Target, a DUF5659 domain-containing protein from Bacillaceae: MSVNNIKNQLKTLCYYNNCEITHTFSKDGHPFLKVCCLKNTKTLQVTFVACQTIEYYEDVTKAASIIEKLINE

Starting antibody Fv, numbered sequentially along each chain: VH: QVQLVQSGAEVKKPGASVKVSCKAFGYTFTDSGIHWVRQAPGQGLEWVGWIDIGYGKTNYAQKFQGRVTMTRDTSISTAYMELSRLRSDDTAVYYCARPDEVDIGDMIWGQGTMVTVSS VL: DIQMTQSPSSVSASVGDRVTIACRASESIYNDLNWYQQRPGKAPQLLIYAASNLQSGVPSRFSGSGSGTDFTLTINSLQPEDFATYYCQQNIDGKFTFGGGTKLEIK

Backbone model:
């Protein structure tokens, strides 16, 4: 999955940030991380499935780059 | 039933190392991570670190960086925590735990392993 | 690592009382704050997740509030089974951190 595709998906999440829409990114055929956009913000919440830890990103481009690297490793 | 079973109590001298095991039952071991949390007698909970079982990635609390190593053996569904250069303030019950549900923070806990460090 | 400060460290109260426990994070953790109850000799049990959501099976006398750095657990009309130690916990930036705990004792 390209960084541009990920970036567009993340922009869509923040455009509709009044809901609890979560996008799941898979790695090696398994759910790996989930992303949502916090209500009334441009803040992306990234949840790692295995250990249930959370990271926040204020910049969609930075988040997309990091996600692309993690899922394609 | 999902269950985590830990190794028995350990008594160690200062300067030694301890390796606690945590055997998983009732689920696909590689689908979840394992956290390690300790509790000194009469004290609060202290997070030590986690291991992502599927990928082997680890993350440790800063306090334990350089003294703790978390590993797993997927062939026997067992996680390990090794703490080195033990000192008396490492005396505690050590728990392994895994997340029970995504997004809500609930955990399934092992029974705990008492580690006593004394001269 | 993010520091979590709980207050008070202990509180004495009677059955039927209302108790409030505070938790402060050293930096914003948004709403990613969990509350656990631990009875002596038992593993911790989740009460509240994401600051204000009751875990399944938790009585409605428990409530949580707050966001950012300041959070509160409230127990209305204390019952005998509520005398335990309470911990706040956060899980951002790849790590977990517990507060120091608040021991709730019967007066």
């Amino acid at each position: 999955m390209s960084v541009n595709n990920i970036k567009n998906q993340l922009k869509t999440l923040c455009y509709y940030n009044n809901c609890e829409i979560t996008h799941t990114f898979s790695k090696d055929g398994h759910p790996f991380l989930k992303v949502c956009c916090l209500k009334n913000t441009k803040t992306l919440q990234v949840t790692f499935v295995a250990c249930q830890t959370i990271e926040y990103y204020e910049d969609v481009t930075k988040a997309a780059s990091i996600i692309e690297k993690l899922i394609n490793e | 039933q999902v269950q985590l079973v830990q190794s028995g109590a350990e008594v160690k001298k200062p300067g030694a190392s301890v390796k606690v095991s945590c055997k998983a039952f009732g689920y696909t071991f590689t689908d979840s991570g394992i956290h390690w949390v300790r509790q000194a007698p009469g004290q609060g909970l202290e997070w030590v670190g986690w291991i992502d079982i599927g990928y082997g990635k680890t993350n440790y609390a800063q306090k334990f960086q350089g003294r703790v190593t978390m590993t797993r053996d997927t062939s026997i569904s067992t996680a390990y925590m090794e703490l080195s250069r033990l000192r008396s303030d490492d005396t505690a019950v050590y728990y392994c735990a895994r997340p029970d549900e995504v997004d809500i923070g609930d955990m399934i806990w092992g029974q705990g392993t008492m580690v006593t460090v004394s001269s | 690592d993010i520091q979590m400060t709980q207050s008070p460290s202990s509180v004495s109260a009677s059955v039927g009382d209302r108790v409030t426990i505070a938790c402060r994070a050293s930096e914003s953790i948004y709403n990613d704050l969990n509350w656990y109850q631990q009875r002596p000799g038992k593993a911790p049990q989740l009460l509240i997740y994401a600051a204000s959501n009751l875990q399944s099976g938790v009585p409605s006398r428990f409530s949580g509030s707050g966001s950012g750095t300041d959070f509160t657990l409230t127990i209305n009309s204390l019952q005998p089974e509520d005398f335990a130690t309470y911990y706040c916990q956060q899980n951002i930036d790849g790590k977990f951190t517990f507060g120091g705990g608040t021991k709730l004792e019967i007066k």

All structures and binding outcomes here are computed predictions, not laboratory measurements.

## Candidate 1

Problem: Is there any binding penalty from G to R at position 54 of VH?

Solution: None; the prediction is a bonus, and this becomes the baseline. The glycine in CDR-H2 has no steady target contact, whereas arginine reaches target H30 and packs against it. That added reach apparently outweighs the loss of hydrogen bonds from VH Y55 to the target K27 backbone and from VL D32 to target Y56.

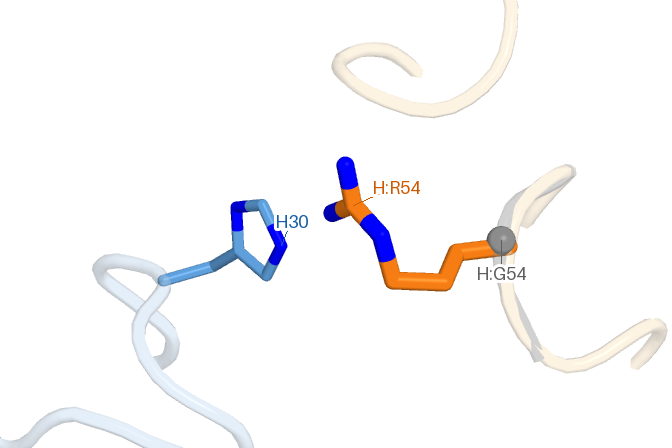
G to R at VH position 54 beside target H30, with the old residue gray, the new orange and the target blue. Only one of the repeated predictions is pictured each time, with dashes for its possible hydrogen bonds; a bond that most other predictions lack is treated as absent in the text.

## Candidate 2

Problem: After V to H at position 102 of VH and G to T at position 94 of VL, does the antibody bind more or less avidly?

Solution: Far less avidly, the prediction suggests, so the baseline stays. VH V102 in CDR-H3 only grazes target Q52, as VL G94 in CDR-L3 does target T53 and I54. The variant cannot be placed reliably on the target. Either larger residue might crowd this strand, but their effects cannot be separated.

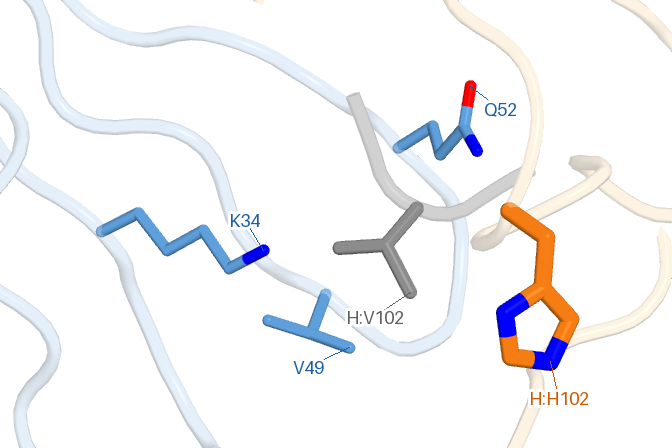
V to H at VH position 102, overlaid on the baseline pose near target K34, V49 and Q52.

## Candidate 3

Problem: What's the binding verdict on G to Y at position 94 of VL?

Solution: Unfavorable: much weaker predicted binding, and glycine stays. It lightly touches target T53 and I54, next to the backbone hydrogen bond between VL D93 and target I54. With tyrosine, no dependable complex emerges, perhaps because the ring has no room where the backbones approach so closely.

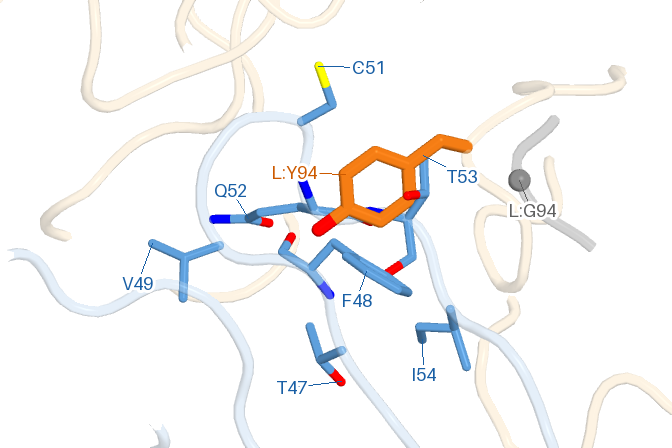
G to Y at VL position 94, overlaid on the baseline pose near target T47 through V49 and C51 through I54.

## Candidate 4

Problem: True or false: Y to K at position 55 of VH, with D to Y at position 32 of VL, would outperform the baseline.

Solution: False, it is predicted to underperform badly and is dropped. In the baseline, VH Y55 rests against target K27 and F32 and hydrogen bonds to target D28, while VL D32 lies on target I54 and Y56. The variant's placement is uncertain. Removing the CDR-H2 ring, adding bulk in CDR-L1, or both could be responsible.

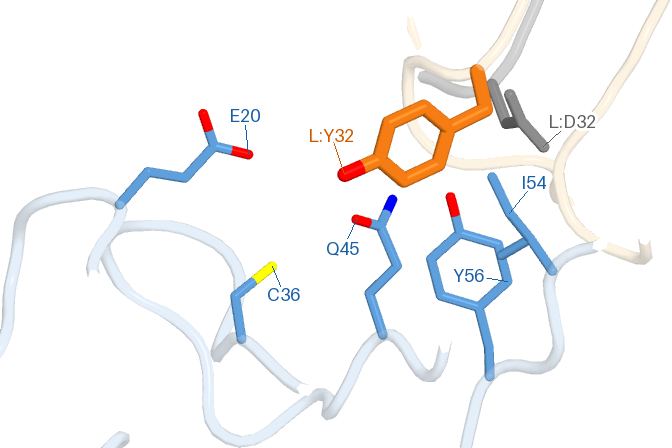
D to Y at VL position 32, overlaid on the baseline pose near target E20, C36, Q45, I54 and Y56.

## Candidate 5

Problem: Can I order G to Y at position 105 of VH without worrying about losing binding?

Solution: No, predicted binding drops sharply, so glycine remains. This CDR-H3 residue just brushes target Q52, and the tyrosine variant finds no convincing fit. The loop may need glycine's small size or its backbone freedom.

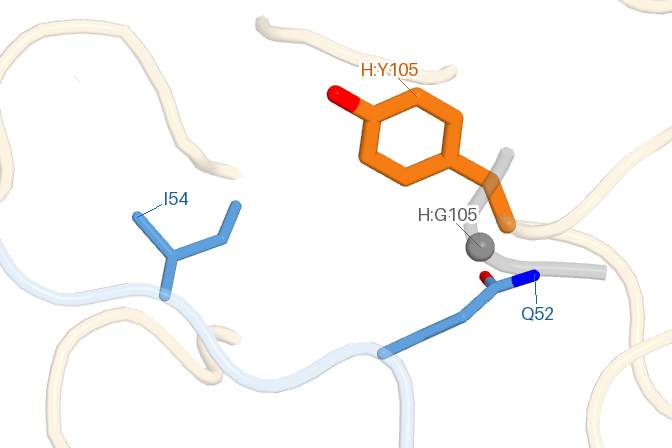
G to Y at VH position 105, overlaid on the baseline pose near target Q52 and I54.

## Candidate 6

Problem: With R to K at position 54 and Y to P at position 55, both in VH, is the antibody a weaker or stronger partner?

Solution: Much weaker, as modelled, and neither mutation is kept. VH R54 and Y55 together cover target K27, D28, H30 and F32; their replacements' contacts cannot be established. Lysine keeps the charge but lacks arginine's flat tip, while proline removes the aromatic ring and constrains the backbone. Either could undermine this patch.

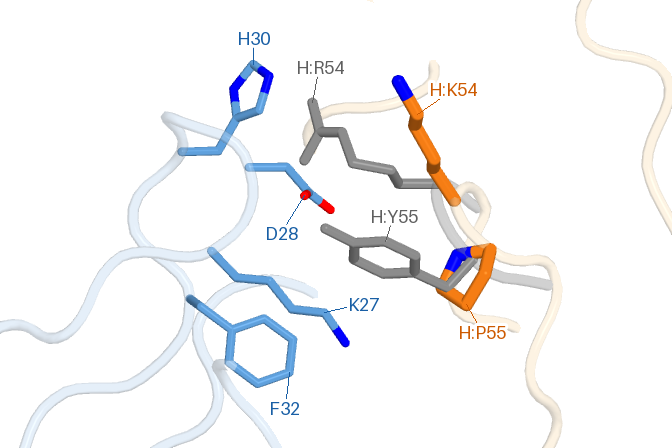
R to K at VH position 54 and Y to P at 55, overlaid on the baseline pose near target K27, D28, H30 and F32.

## Candidate 7

Problem: Any binding penalty from N to V at position 91 of VL?

Solution: Yes, a large predicted penalty, so asparagine stays. VL N91 hydrogen bonds to the target Q52 backbone, and both packs against target I54 and pairs with its backbone. The variant has no trustworthy binding geometry. Valine's side chain cannot hydrogen bond, which plausibly costs CDR-L3 an anchor.

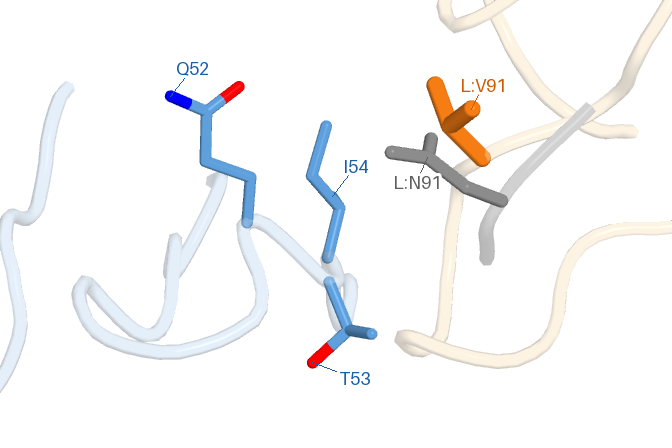
N to V at VL position 91, overlaid on the baseline pose near target Q52, T53 and I54.

## Candidate 8

Problem: After I to L at position 34 of VH, is binding more or less avid?

Solution: Far less avid, by prediction, and isoleucine is retained. VH I34 has no steady target contact and the variant cannot be positioned reliably, so contacts do not explain the result. Leucine might shift the CDR-H1 neighbors G33 and H35, which hydrogen bond to the target backbone.

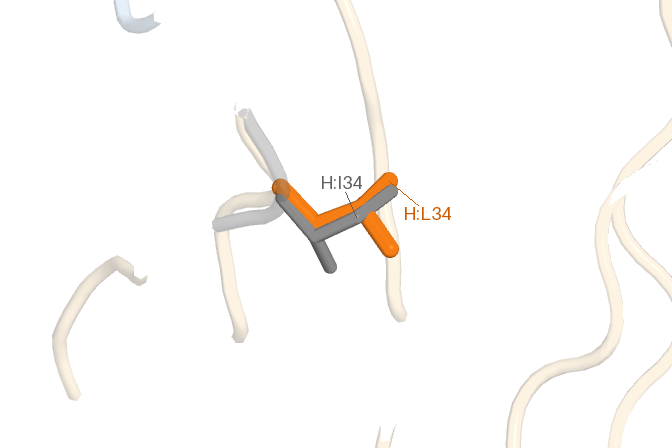
I to L at VH position 34, overlaid on the baseline pose, with no target residue close enough to draw.

## Candidate 9

Problem: What's the verdict on I to V at position 92 of VL?

Solution: Unfavorable: computed binding is much weaker, and the baseline holds. VL I92 nestles against target I54 and Y56. Valine is only one carbon smaller, yet leaves the binding arrangement unresolved. This hydrophobic patch may need isoleucine's full reach.

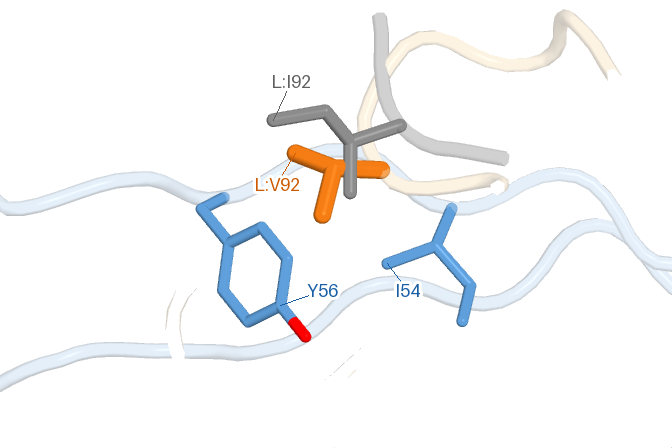
I to V at VL position 92, overlaid on the baseline pose near target I54 and Y56.

## Candidate 10

Problem: True or false: D to G at position 32 of VL would outperform the baseline.

Solution: True, it is predicted to bind better and becomes the baseline. Aspartate presses against target I54 and Y56, whereas glycine only skims Y56. Less contact may help here because it avoids the cost of stripping water from a charged group beside a largely nonpolar surface.

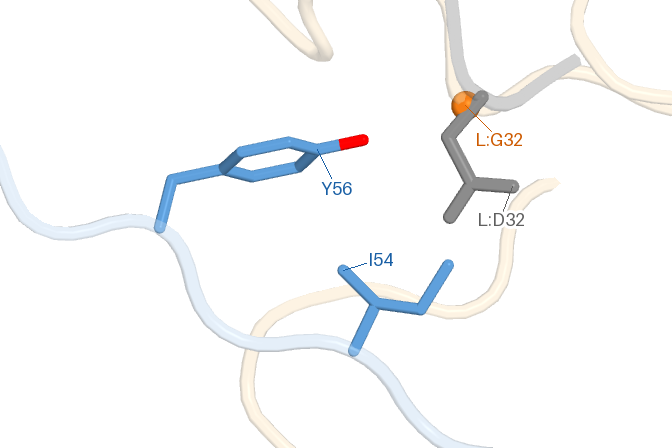
D to G at VL position 32, with target I54 and Y56.

## Candidate 11

Problem: Can I order N to K at position 31 of VL without losing binding?

Solution: Yes, binding is expected to hold steady, though the baseline keeps asparagine. That residue grazes target L38, Q45 and Y56; lysine grazes only Y56, while neighboring VL Y30 gains packing against target E58. This CDR-L1 position seems peripheral enough to accept either side chain.

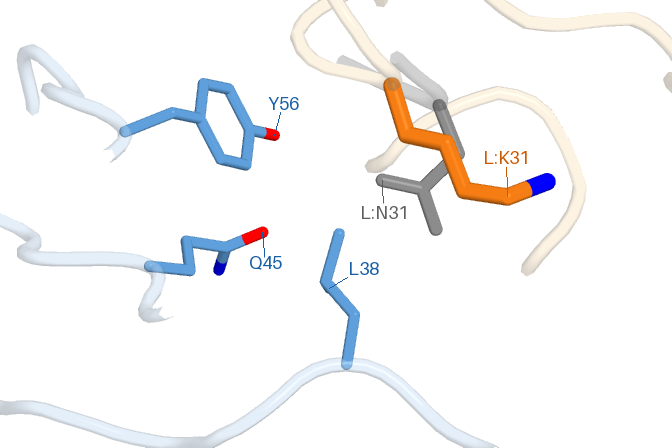
N to K at VL position 31, with target L38, Q45 and Y56.

## Candidate 12

Problem: Does D to L at position 52 of VH make a weaker or stronger partner?

Solution: A much weaker one, in the prediction, so aspartate stays. It lightly touches target A50 and C51. Leucine packs against C51, and VL G94 gains a backbone hydrogen bond with target I54. However, VH W50 loses its packing on target T53, and hydrogen bonds vanish from VH Y55 to target D28 and from VL N91 to the target Q52 backbone. The local gain seems to unsettle the wider interface.

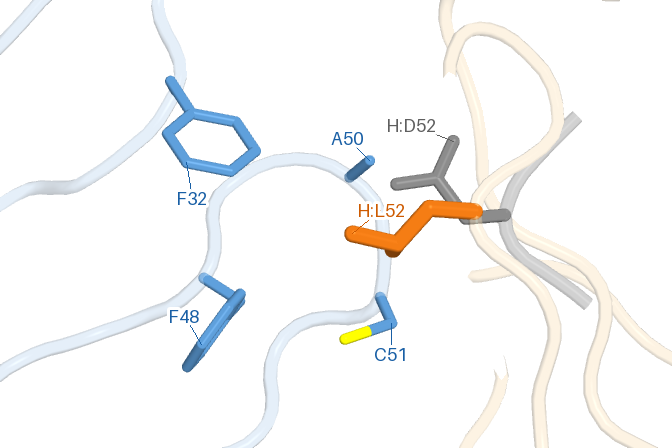
D to L at VH position 52, with target F32, F48, A50 and C51.

## Candidate 13

Problem: Does G to L at position 33 of VH carry a binding penalty?

Solution: Yes, a heavy one is predicted, and glycine remains. VH G33 forms a backbone-to-backbone hydrogen bond with target A50. Leucine yields no credible complex, probably because its bulk obstructs that close approach.

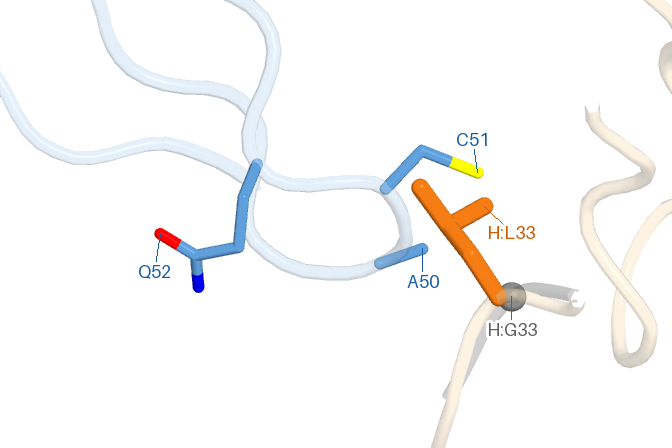
G to L at VH position 33, overlaid on the baseline pose near target A50, C51 and Q52.

## Candidate 14

Problem: After R to S at position 54 of VH, does the antibody bind more or less avidly?

Solution: Less avidly, as computed, so arginine is kept. In the current baseline it both packs against and hydrogen bonds to target H30. Serine, like the original glycine, makes no lasting contact and is probably too short. A new hydrogen bond from the VH G105 backbone to target Q52 apparently fails to compensate.

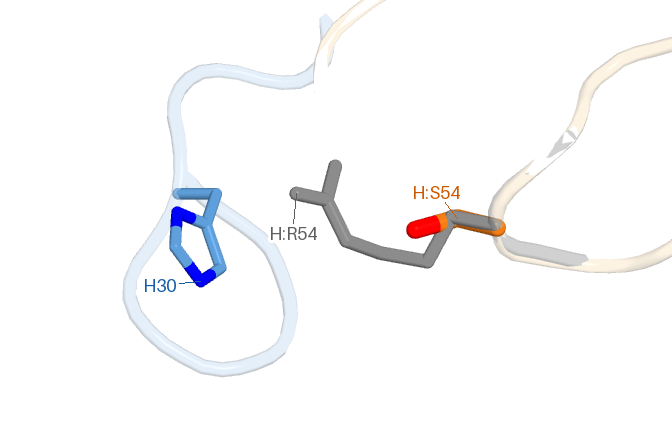
R to S at VH position 54, with target H30.

## Candidate 15

Problem: What's the binding verdict on D to W at position 52 and R to Q at position 54, both in VH?

Solution: Unfavorable: far weaker predicted binding, leaving the baseline unchanged. Tryptophan packs against target F32, F48 and A50, where aspartate only brushes A50 and C51. Glutamine gives up arginine's hold on target H30, merely grazing it and target D28. Neither mutation is isolated, though candidates 12 and 14 suggest that both could hurt.

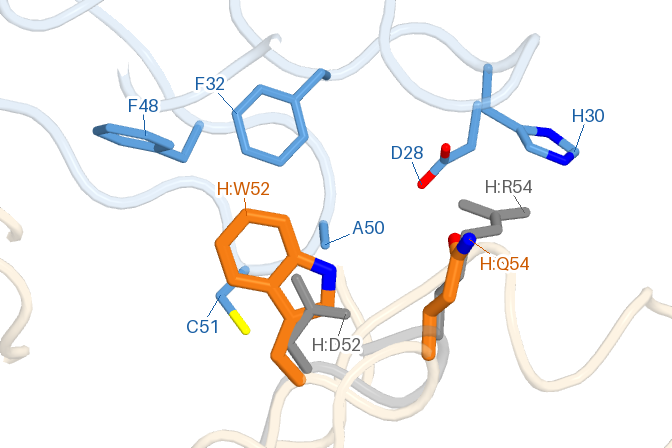
D to W at VH position 52 and R to Q at 54, with target D28, H30, F32, F48, A50 and C51.

## Candidate 16

Problem: True or false: Y to V at position 30 and D to R at position 93, both in VL, would outperform the baseline.

Solution: True, predicted binding improves, and both join the baseline. Valine keeps tyrosine's packing against target Y56 but loses its packing against target L38 and T43 and its hydrogen bond to target E58. Arginine preserves aspartate's backbone pairing with target I54, while VH W50 stops packing on target T53. These contacts do not explain the gain, and neither mutation can be credited alone.

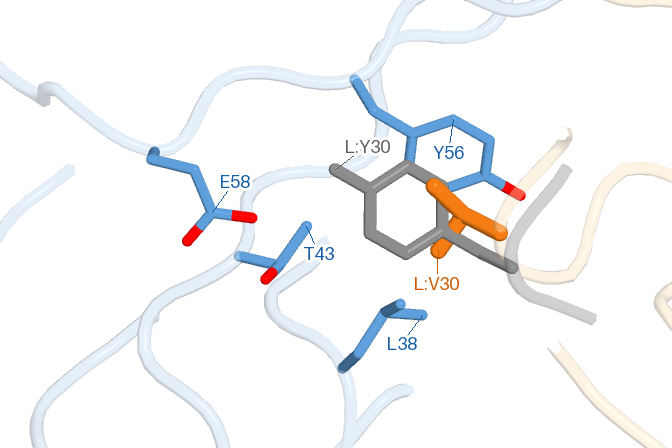
Y to V at VL position 30, with target L38, T43, Y56 and E58.

## Candidate 17

Problem: Can I order G to A at position 32 of VL without sacrificing binding?

Solution: Yes, predicted binding is about the same, and the baseline keeps glycine. Both residues hydrogen bond through their backbone to target Y56. Alanine adds packing against target I54 and Y56, but VL I92 loses its packing on I54, so the changes may cancel.

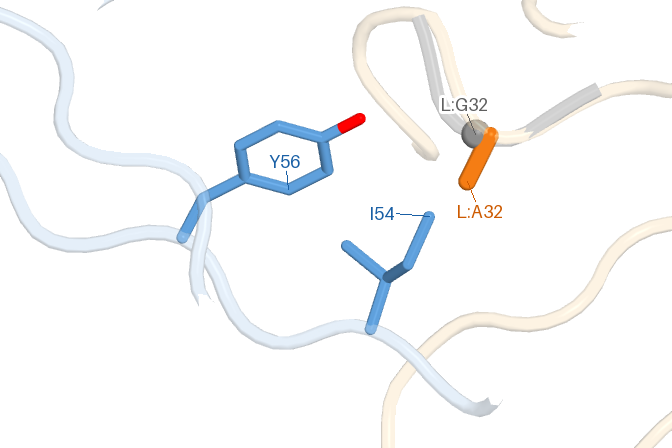
G to A at VL position 32, with target I54 and Y56.

## What the predictions favor

The best design overall is candidate 16: VH: QVQLVQSGAEVKKPGASVKVSCKAFGYTFTDSGIHWVRQAPGQGLEWVGWIDIRYGKTNYAQKFQGRVTMTRDTSISTAYMELSRLRSDDTAVYYCARPDEVDIGDMIWGQGTMVTVSS VL: DIQMTQSPSSVSASVGDRVTIACRASESIVNGLNWYQQRPGKAPQLLIYAASNLQSGVPSRFSGSGSGTDFTLTINSLQPEDFATYYCQQNIRGKFTFGGGTKLEIK

It carries G to R at VH position 54, and in VL, Y to V at 30, D to G at 32 and D to R at 93. Its predicted binding is far better than the starting design's, with a confidently modelled interface.

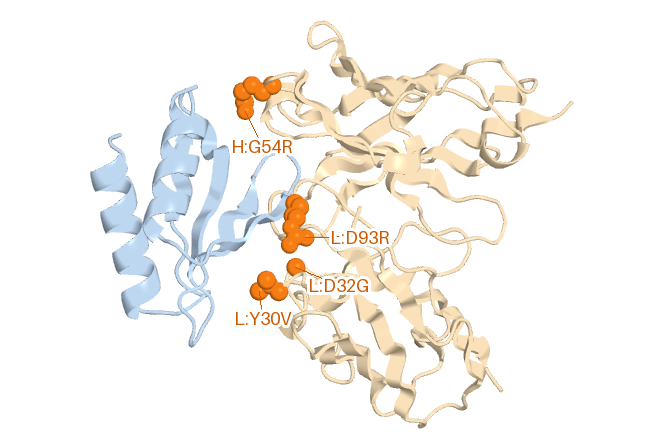
The final complex, with the target pale blue, the binder pale orange and side chains that differ from the start as orange spheres.

The predictions favor a binder that hydrogen bonds to the target backbone from A50 to I54, using VH G33 and H35 and VL N91 and R93. The bond from VL 93 comes from its backbone and forms with aspartate too. VH W50 and P99 and VL F96 pack around this stretch.

On one flank, the favored residues are a long arginine at VH 54 to reach target H30, and tyrosine at VH 55 against target K27, D28 and F32. On the other, target I54 and Y56 suit isoleucine at VL 92 and a small, uncharged glycine or alanine at VL 32. Valine suffices at VL 30 alongside VL R93, and VL 31 accepts asparagine or lysine.

The predictions disfavor bulk at VH G33, VH G105 and VL G94, large hydrophobic replacements for VH D52, and loss of the polar side chain at VL N91. Even conservative mutations at VH I34 and VL I92 are computed to be costly.